Designing a minibinder against a Rufibacter acyl carrier protein

The target is an acyl carrier protein from Rufibacter, one of a family of small proteins that carry growing fatty acid chains between enzymes. The site is a largely helical surface with an exposed tryptophan and several valines, bordered by many acidic side chains.

Target sequence: MISLAVPSVTQKVVKIINDVKRIRPSRLRTSSDLSKEFGFDTVDLVSVIWELEKSFEIDIPDELPLNTLGDLVDFVSSHSKNLN

Starting binder sequence: SPIREERMRRKVIRFGEALRDYMEELKKQNNEELQKKVQAAIDDINEAIKEATLERFQEVLDKLFALTKEINQ

Predicted starting complex, target first:
């Protein structure tokens, strides 16, 4: 079921990723590694992390190996009260 | 909070390291206009580190996010 008014955590994370570097929705899966599959460099990845921290009001430790969409969604879902 | 400030400081430093690496790639491409923008961002990072306030780190990180979007357009 798709919410027309309130995007899911996954939808919000995907939007932030695409704000940094566009990926066709059909190519982006939970297992997708942003660096290896879509060429996100360190500048891109730090940018995604910063925007996630602001959007979800969380702190994401630098040492965590958050490599895939699924990693990001799982972390955000586990650490944020902002779960529309 | 000192913990949040330190995390933001490290994020700013990491961004600076990434931009310095990226600058080396830009020099190979002979893109002078983008080199100027990236150098300005590196300089702003250095100033933010000297000032060392939470507000300055937040401001720089927002600018760097905007720059990243511009680079990828």
């Amino acid at each position: 079921m798709i919410s027309l008014a309130v995007p899911s955590v996954t939808q919000k994370v995907v939007k932030i990723i695409n704000d940094v570097k566009r990926i066709r929705p059909s190519r982006l899966r939970t297992s997708s590694d942003l660096s290896k599959e879509f060429g996100f460099d360190t500048v891109d990845l730090v940018s995604v992390i910063w925007e996630l921290e602001k959007s979800f009001e969380i702190d994401i430790p630098d040492e965590l190996p958050l490599n895939t969409l699924g990693d990001l969604v799982d972390f955000v879902s586990s650490h944020s009260k902002n779960l529309n | 909070s000192p913990i949040r400030e330190e995390r933001m400081r490290r994020k700013v430093i990491r961004f600076g390291e990434a931009l310095r690496d990226y600058m080396e790639e830009l020099k190979k491409q002979n893109n002078e206009e983008l080199q100027k923008k990236v150098q300005a961002a590196i300089d702003d990072i250095n100033e933010a580190i000297k000032e060392a306030t939470l507000e300055r780190f937040q401001e720089v990180l927002d600018k760097l996010f905007a720059l990243t979007k511009e680079i990828n357009q």

The binder has 73 residues and meets the target with its first and third helices. Every structure and binding outcome here is computed, and none comes from a measurement. Each variant makes one replacement in the parent, meaning the best design so far, and is compared with it.

Problem: Leu61, in the binder's third helix, rests against the target's Trp50. What happens with phenylalanine in place of Leu61?

Solution: The variant is predicted to bind worse, so leucine stays. Phenylalanine still meets the tryptophan, but binder Phe15 loses contact with target Ser47, and binder Thr68 with target Asp44. The bulky, rigid ring may disturb the fit of its neighbors.

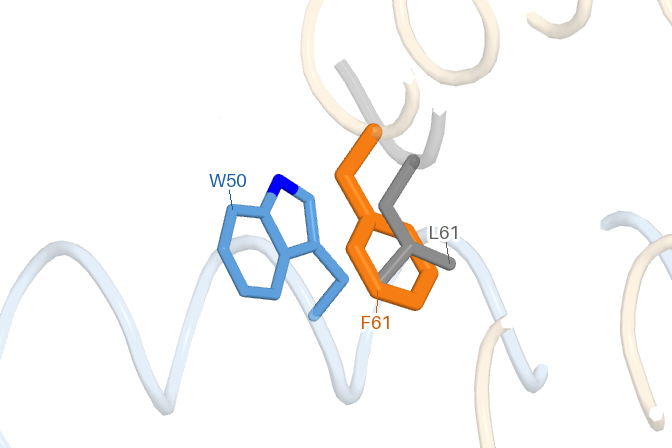
Phenylalanine in place of Leu61 beside target Trp50, with the old side chain gray, the new one orange and the target's residues blue. Only one of the repeated predictions is pictured each time, with dashes for its possible hydrogen bonds; a bond that most other predictions lack is treated as absent in the text.

Problem: Lys69, farther along the binder's third helix, only grazes the target's Asp19 and Val20. How does aspartate in place of Lys69 fare?

Solution: It ranks far lower, and the parent is kept. The complex can no longer be modelled with confidence, so there are no reliable new contacts to read. A plausible cause is repulsion between the new carboxylate and target Asp19.

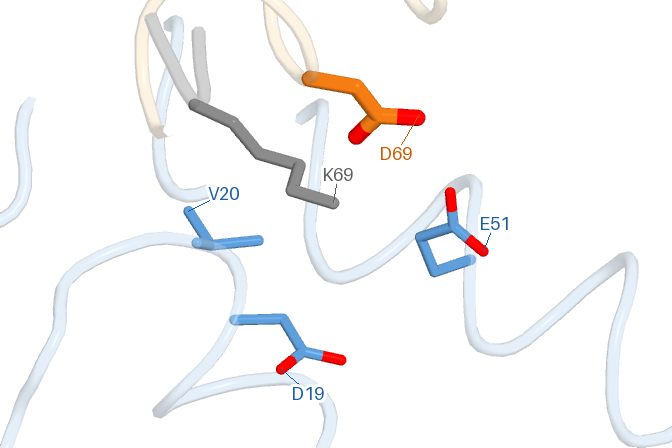
Aspartate in place of Lys69, with target Asp19, Val20 and Glu51.

Problem: Binder Leu61 lies against the ring of target Trp50. What does alanine in place of Leu61 do?

Solution: The replacement is computed to be highly unfavorable and is dropped. Alanine still touches the tryptophan, binder Val12 joins it, and binder Lys11 presses against target Glu53 and Asp62. However, the binder's own Asp62 loses its hydrogen bond to the tryptophan. A methyl group probably fills too little space to support the ring in the same way.

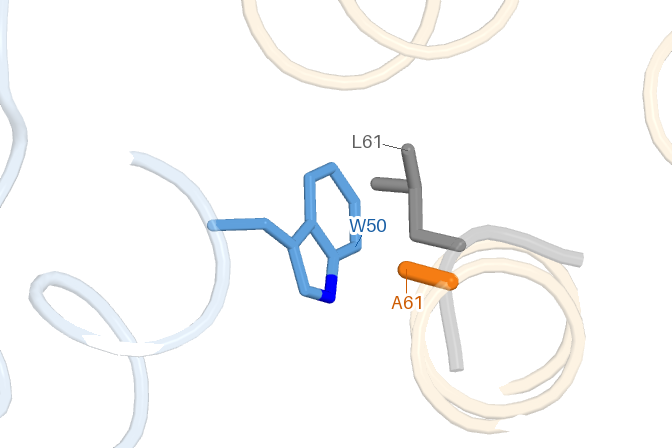
Alanine in place of Leu61, next to target Trp50.

Problem: Arg10, in the binder's first helix, makes only slight contact with the target's loop residue Asp62. What follows from glutamate in place of Arg10?

Solution: The charge reversal is predicted to be neutral, and arginine stays. Glutamate sits near the like charge of target Asp62, while binder Lys11 gains packing against target Glu53. Water and side-chain flexibility may soften the repulsion at this edge of the site.

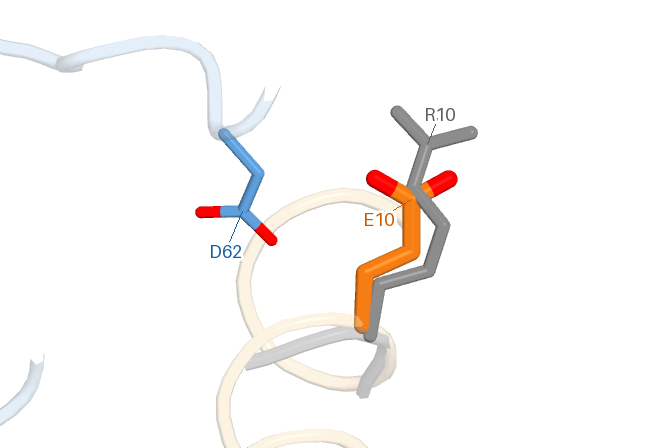
Glutamate in place of Arg10, with target Asp62.

Problem: Binder Lys69 is just within reach of target Asp19 and Val20. How does arginine in place of Lys69 compare?

Solution: The two rank about the same, so the parent stands. Arginine lies against target Asp19 and hydrogen bonds to its backbone, without a clear gain. Taken with the aspartate variant, this suggests that a compatible charge matters more here than the exact contacts.

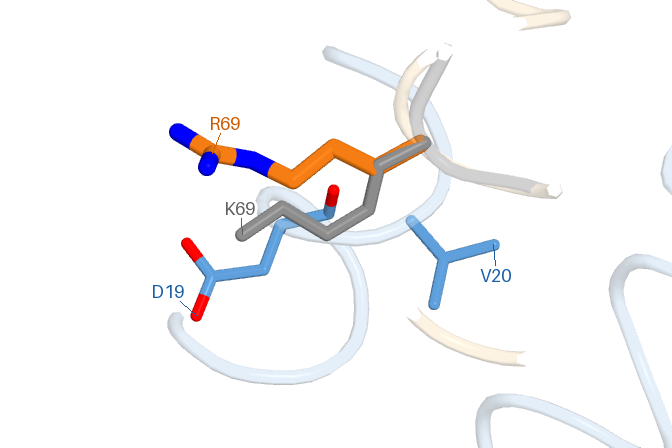
Arginine in place of Lys69, near target Asp19 and Val20.

Problem: The binder's Leu61 offers a nonpolar surface to target Trp50. What is the effect of valine in place of Leu61?

Solution: This variant is far inferior by the score, and leucine remains. Valine touches the tryptophan, and binder Lys11, Val12 and Arg14 gain contacts with target Glu53, Trp50 and Asp62, respectively. As with alanine, though, the hydrogen bond between binder Asp62 and the tryptophan disappears. Being hydrophobic seems insufficient if the side chain is short.

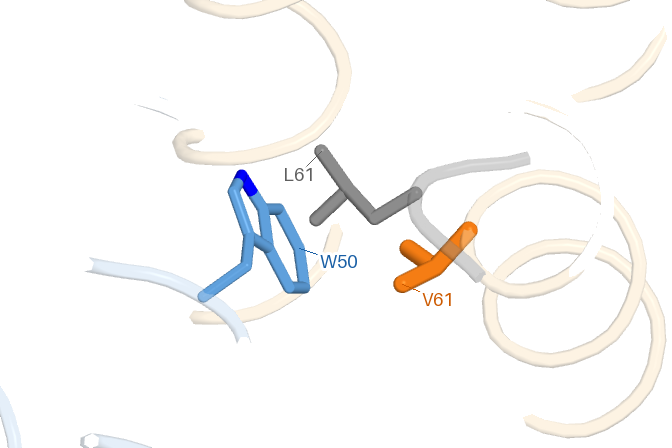
Valine in place of Leu61, alongside target Trp50.

Problem: In the parent, binder Leu61 contacts target Trp50. Where does methionine in place of Leu61 rank?

Solution: It comes out about level with the parent, which is retained. Methionine meets the tryptophan, and the hydrogen bond to that ring survives. Binder Lys11 gains packing with target Glu53, while binder Phe15 loses target Ser47. Methionine likely supplies the reach that alanine and valine lack, with more flexibility than phenylalanine.

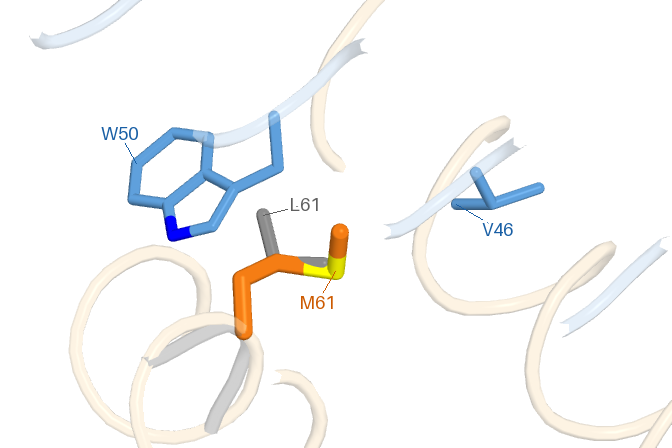
Methionine in place of Leu61, with target Val46 and Trp50.

Problem: Arg7, in the binder's first helix, leans on the target's loop residue Asp59. What happens with histidine in place of Arg7?

Solution: The variant is predicted to bind far better and becomes the parent. Histidine keeps the contact with target Asp59 and also settles against target Glu53, forming a hydrogen bond to it. Elsewhere, binder Arg14, Phe15 and Thr68 lose contacts with target Val46, Val43 and Asp44, respectively. The compact polar ring seems to fit this junction of helix and loop better than a long arginine.

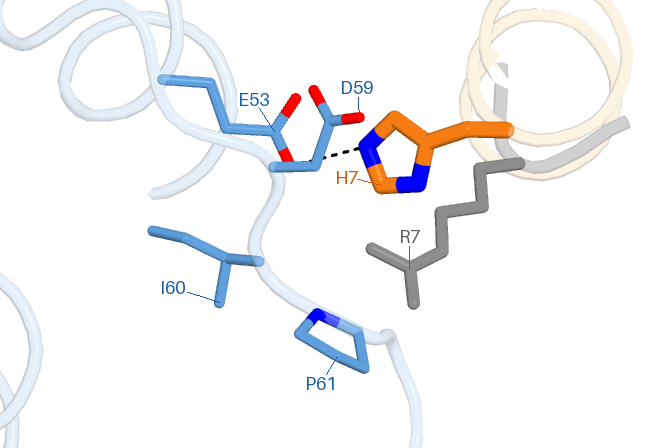
Histidine in place of Arg7, among target Glu53, Asp59, Ile60 and Pro61.

Problem: Gln58, in the binder's third helix, sits against target Trp50. What does glutamate in place of Gln58 do?

Solution: Predicted binding hardly changes, and glutamine stays. Glutamate only brushes the tryptophan. Binder Lys11 now touches that ring but loses its hydrogen bond to the backbone of target Ile60, and binder Asn72 gains contact with target Lys21. The glutamine's contact may be minor, or these shifts may offset its loss.

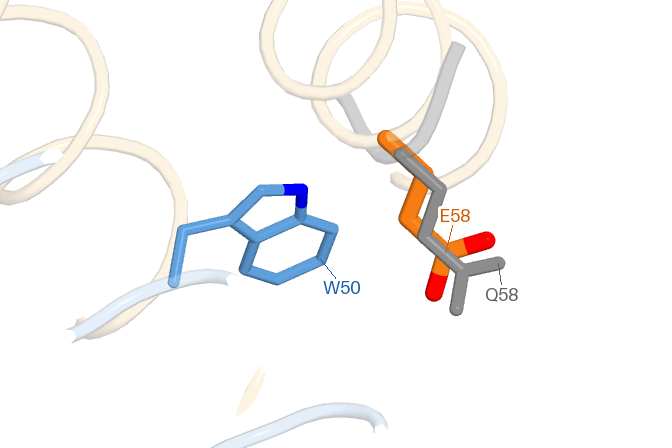
Glutamate in place of Gln58, beside target Trp50.

Problem: Arg4, near the start of the binder's first helix, forms a salt bridge with target Asp59. How does lysine in place of Arg4 fare?

Solution: The replacement is computed to be neutral and is not carried forward. Lysine makes the same salt bridge, which suggests that either positive side chain can serve.

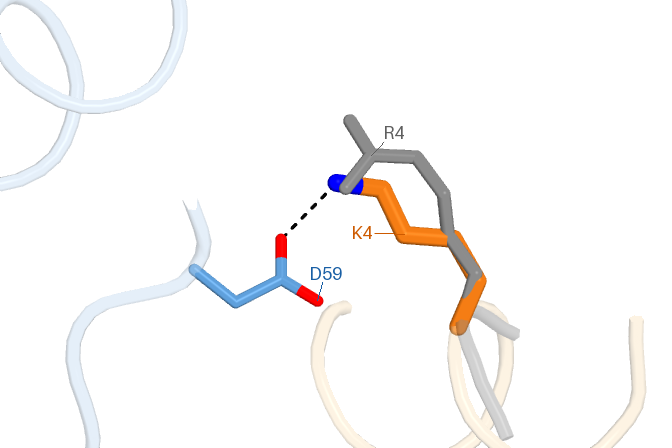
Lysine in place of Arg4, with target Asp59.

Problem: Binder His7 touches target Glu53 and Asp59 and hydrogen bonds to the glutamate. What comes of threonine in place of His7?

Solution: It is predicted to be strongly deleterious, so histidine is kept. Threonine touches target Asp59 but no longer engages Glu53. Binder Arg4 also loses its salt bridge, although binder Arg14 regains target Val46. Threonine is probably too short to span the acidic residues as histidine does.

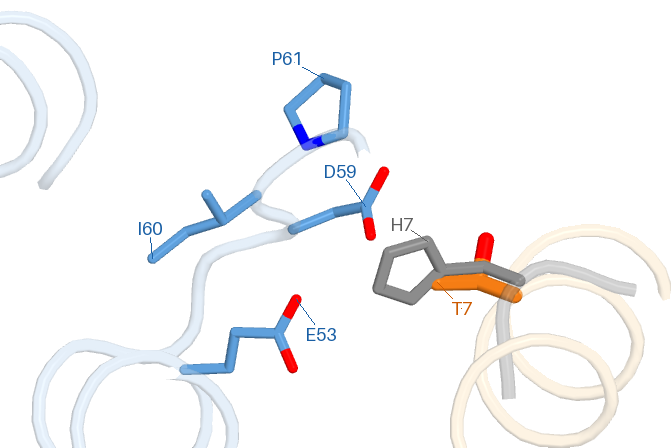
Threonine in place of His7, with target Glu53, Asp59, Ile60 and Pro61.

Problem: Lys11, in the binder's first helix, forms salt bridges with target Glu53 and Asp62 and a hydrogen bond to the backbone of target Ile60. What is the effect of alanine in place of Lys11?

Solution: The variant ranks about the same, and the parent stands. Alanine gives up those interactions and touches target Trp50. Binder His7 also loses target Glu53, and binder Arg4 its salt bridge to target Asp59. However, binder Arg10 now forms salt bridges with both acids, and binder Arg14 meets target Val46. A neighboring positive charge may be compensating for the lost contacts.

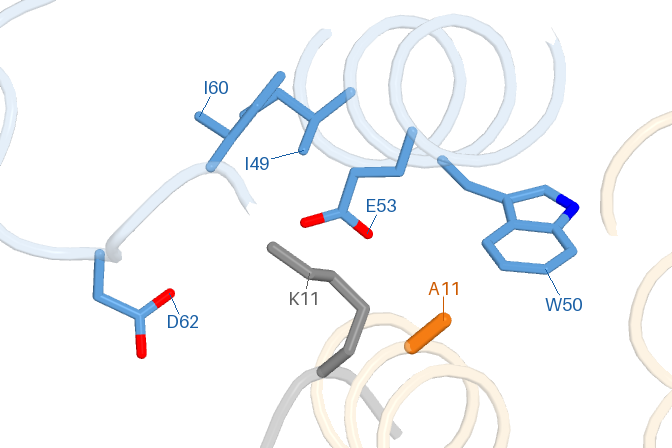
Alanine in place of Lys11, with target Ile49, Trp50, Glu53, Ile60 and Asp62.

Problem: Asn72, at the end of the binder's third helix, hydrogen bonds to target Asp44 and to the backbone of target Val20. How does alanine in place of Asn72 compare?

Solution: Predicted binding is far worse, and asparagine remains. Alanine has only a glancing contact with target Val20, and its side chain cannot form hydrogen bonds. The asparagine amide likely fastens this end of the helix to the target.

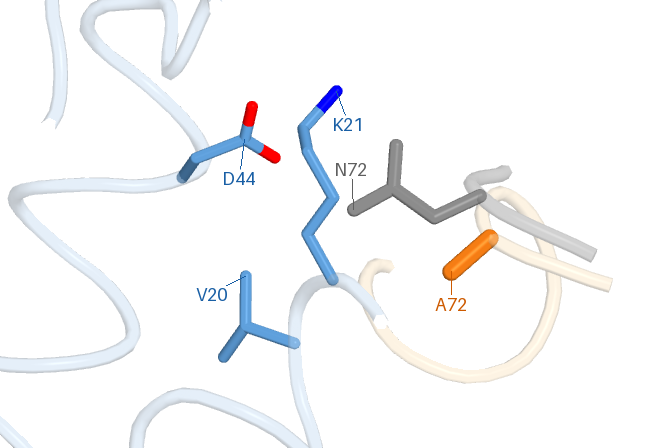
Alanine in place of Asn72, near target Val20, Lys21 and Asp44.

Problem: Phe65, in the binder's third helix, lies across target Val20, Ser47 and Glu51. What happens with valine in place of Phe65?

Solution: The variant ranks higher and becomes the parent. On the target, valine keeps Ser47 and Glu51 and trades Val20 for Trp50. Binder Lys11 also reaches the tryptophan, and binder Lys69 settles against target Asp19. The smaller side chain may allow a snugger fit. That apparently outweighs binder Asp62 nearing the like charge of target Glu51, and binder Lys11 losing its hydrogen bond to the backbone of target Ile60.

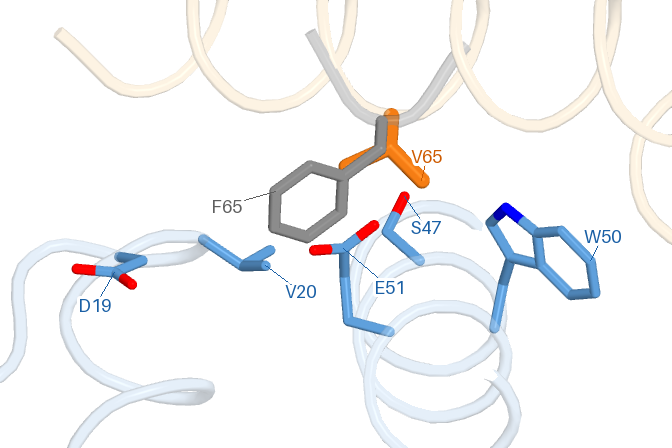
Valine in place of Phe65, among target Asp19, Val20, Ser47, Trp50 and Glu51.

Problem: Binder Leu61 still rests on target Trp50 in the new parent. What does aspartate in place of Leu61 do?

Solution: By the score it is far inferior, so leucine stays. The prediction gives no trustworthy placement of the binder, leaving only general chemistry as a guide. Aspartate is short and charged, and burying it against the tryptophan would probably be costly.

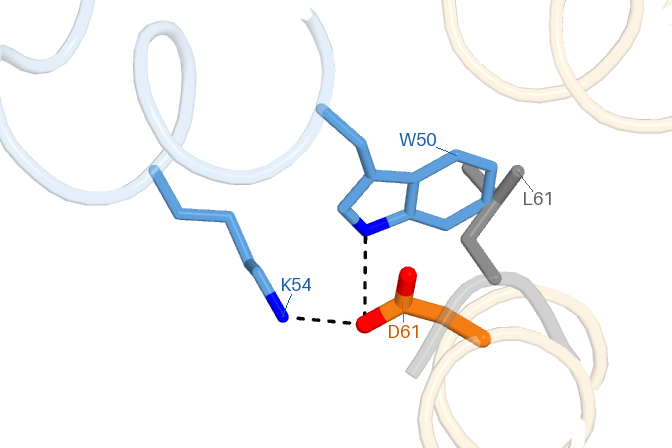
Aspartate in place of Leu61, with target Trp50 and Lys54.

Problem: Thr68, in the binder's third helix, touches target Val43 and Ser47 and hydrogen bonds to the serine. How does valine in place of Thr68 fare?

Solution: It is predicted to be neutral, and threonine is retained. Valine touches the same residues without the hydrogen bond, while binder Lys11 loses contact with target Trp50. Since valine and threonine are similarly shaped, fit appears to matter more here than the hydroxyl.

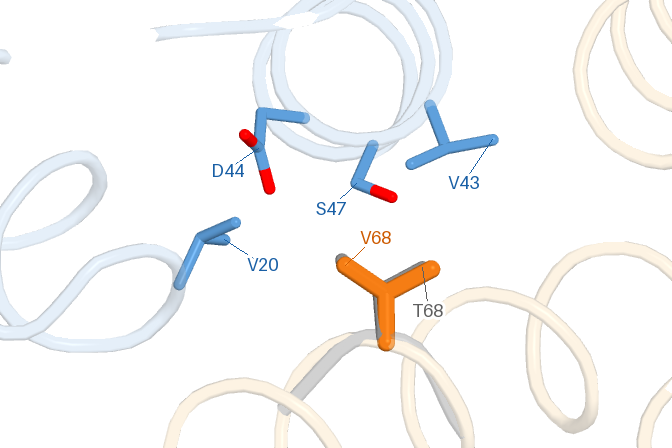
Valine in place of Thr68, with target Val20, Val43, Asp44 and Ser47.

The best design overall carries histidine in place of Arg7 and valine in place of Phe65. It is predicted to bind far better than the starting design, and its interface is modelled with confidence.

Final binder sequence: SPIREEHMRRKVIRFGEALRDYMEELKKQNNEELQKKVQAAIDDINEAIKEATLERFQEVLDKLVALTKEINQ

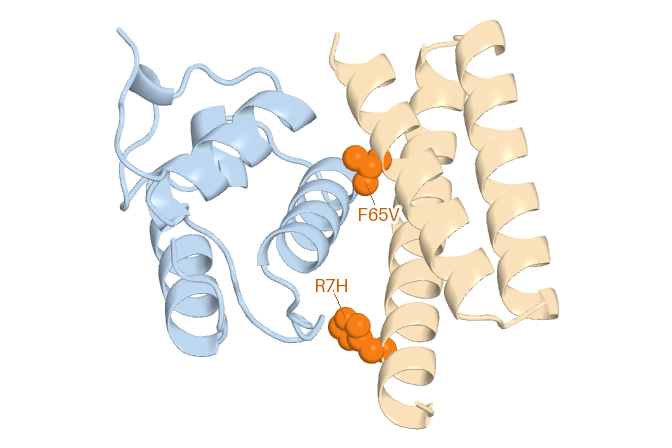
The whole final complex, with the target pale blue, the binder pale orange and the changed side chains, binder His7 and Val65, as orange spheres.

The predictions favor a closely fitted nonpolar surface around target Trp50. Binder position 61 needs leucine or methionine: phenylalanine ranks lower, and alanine, valine and aspartate rank far lower. At binder position 65, valine is preferred to phenylalanine, while position 68 accepts either threonine or valine.

Around that center, the predictions favor polar side chains that reach the target's acidic residues and backbone. On the binder, that means histidine at position 7 rather than arginine or threonine, asparagine at 72 rather than alanine, and lysine or arginine at 69, where aspartate is to be avoided. Binder positions 4, 10, 11 and 58 each tolerate the one replacement tried, though the first helix may need to keep some positive charge facing the target's acidic loop.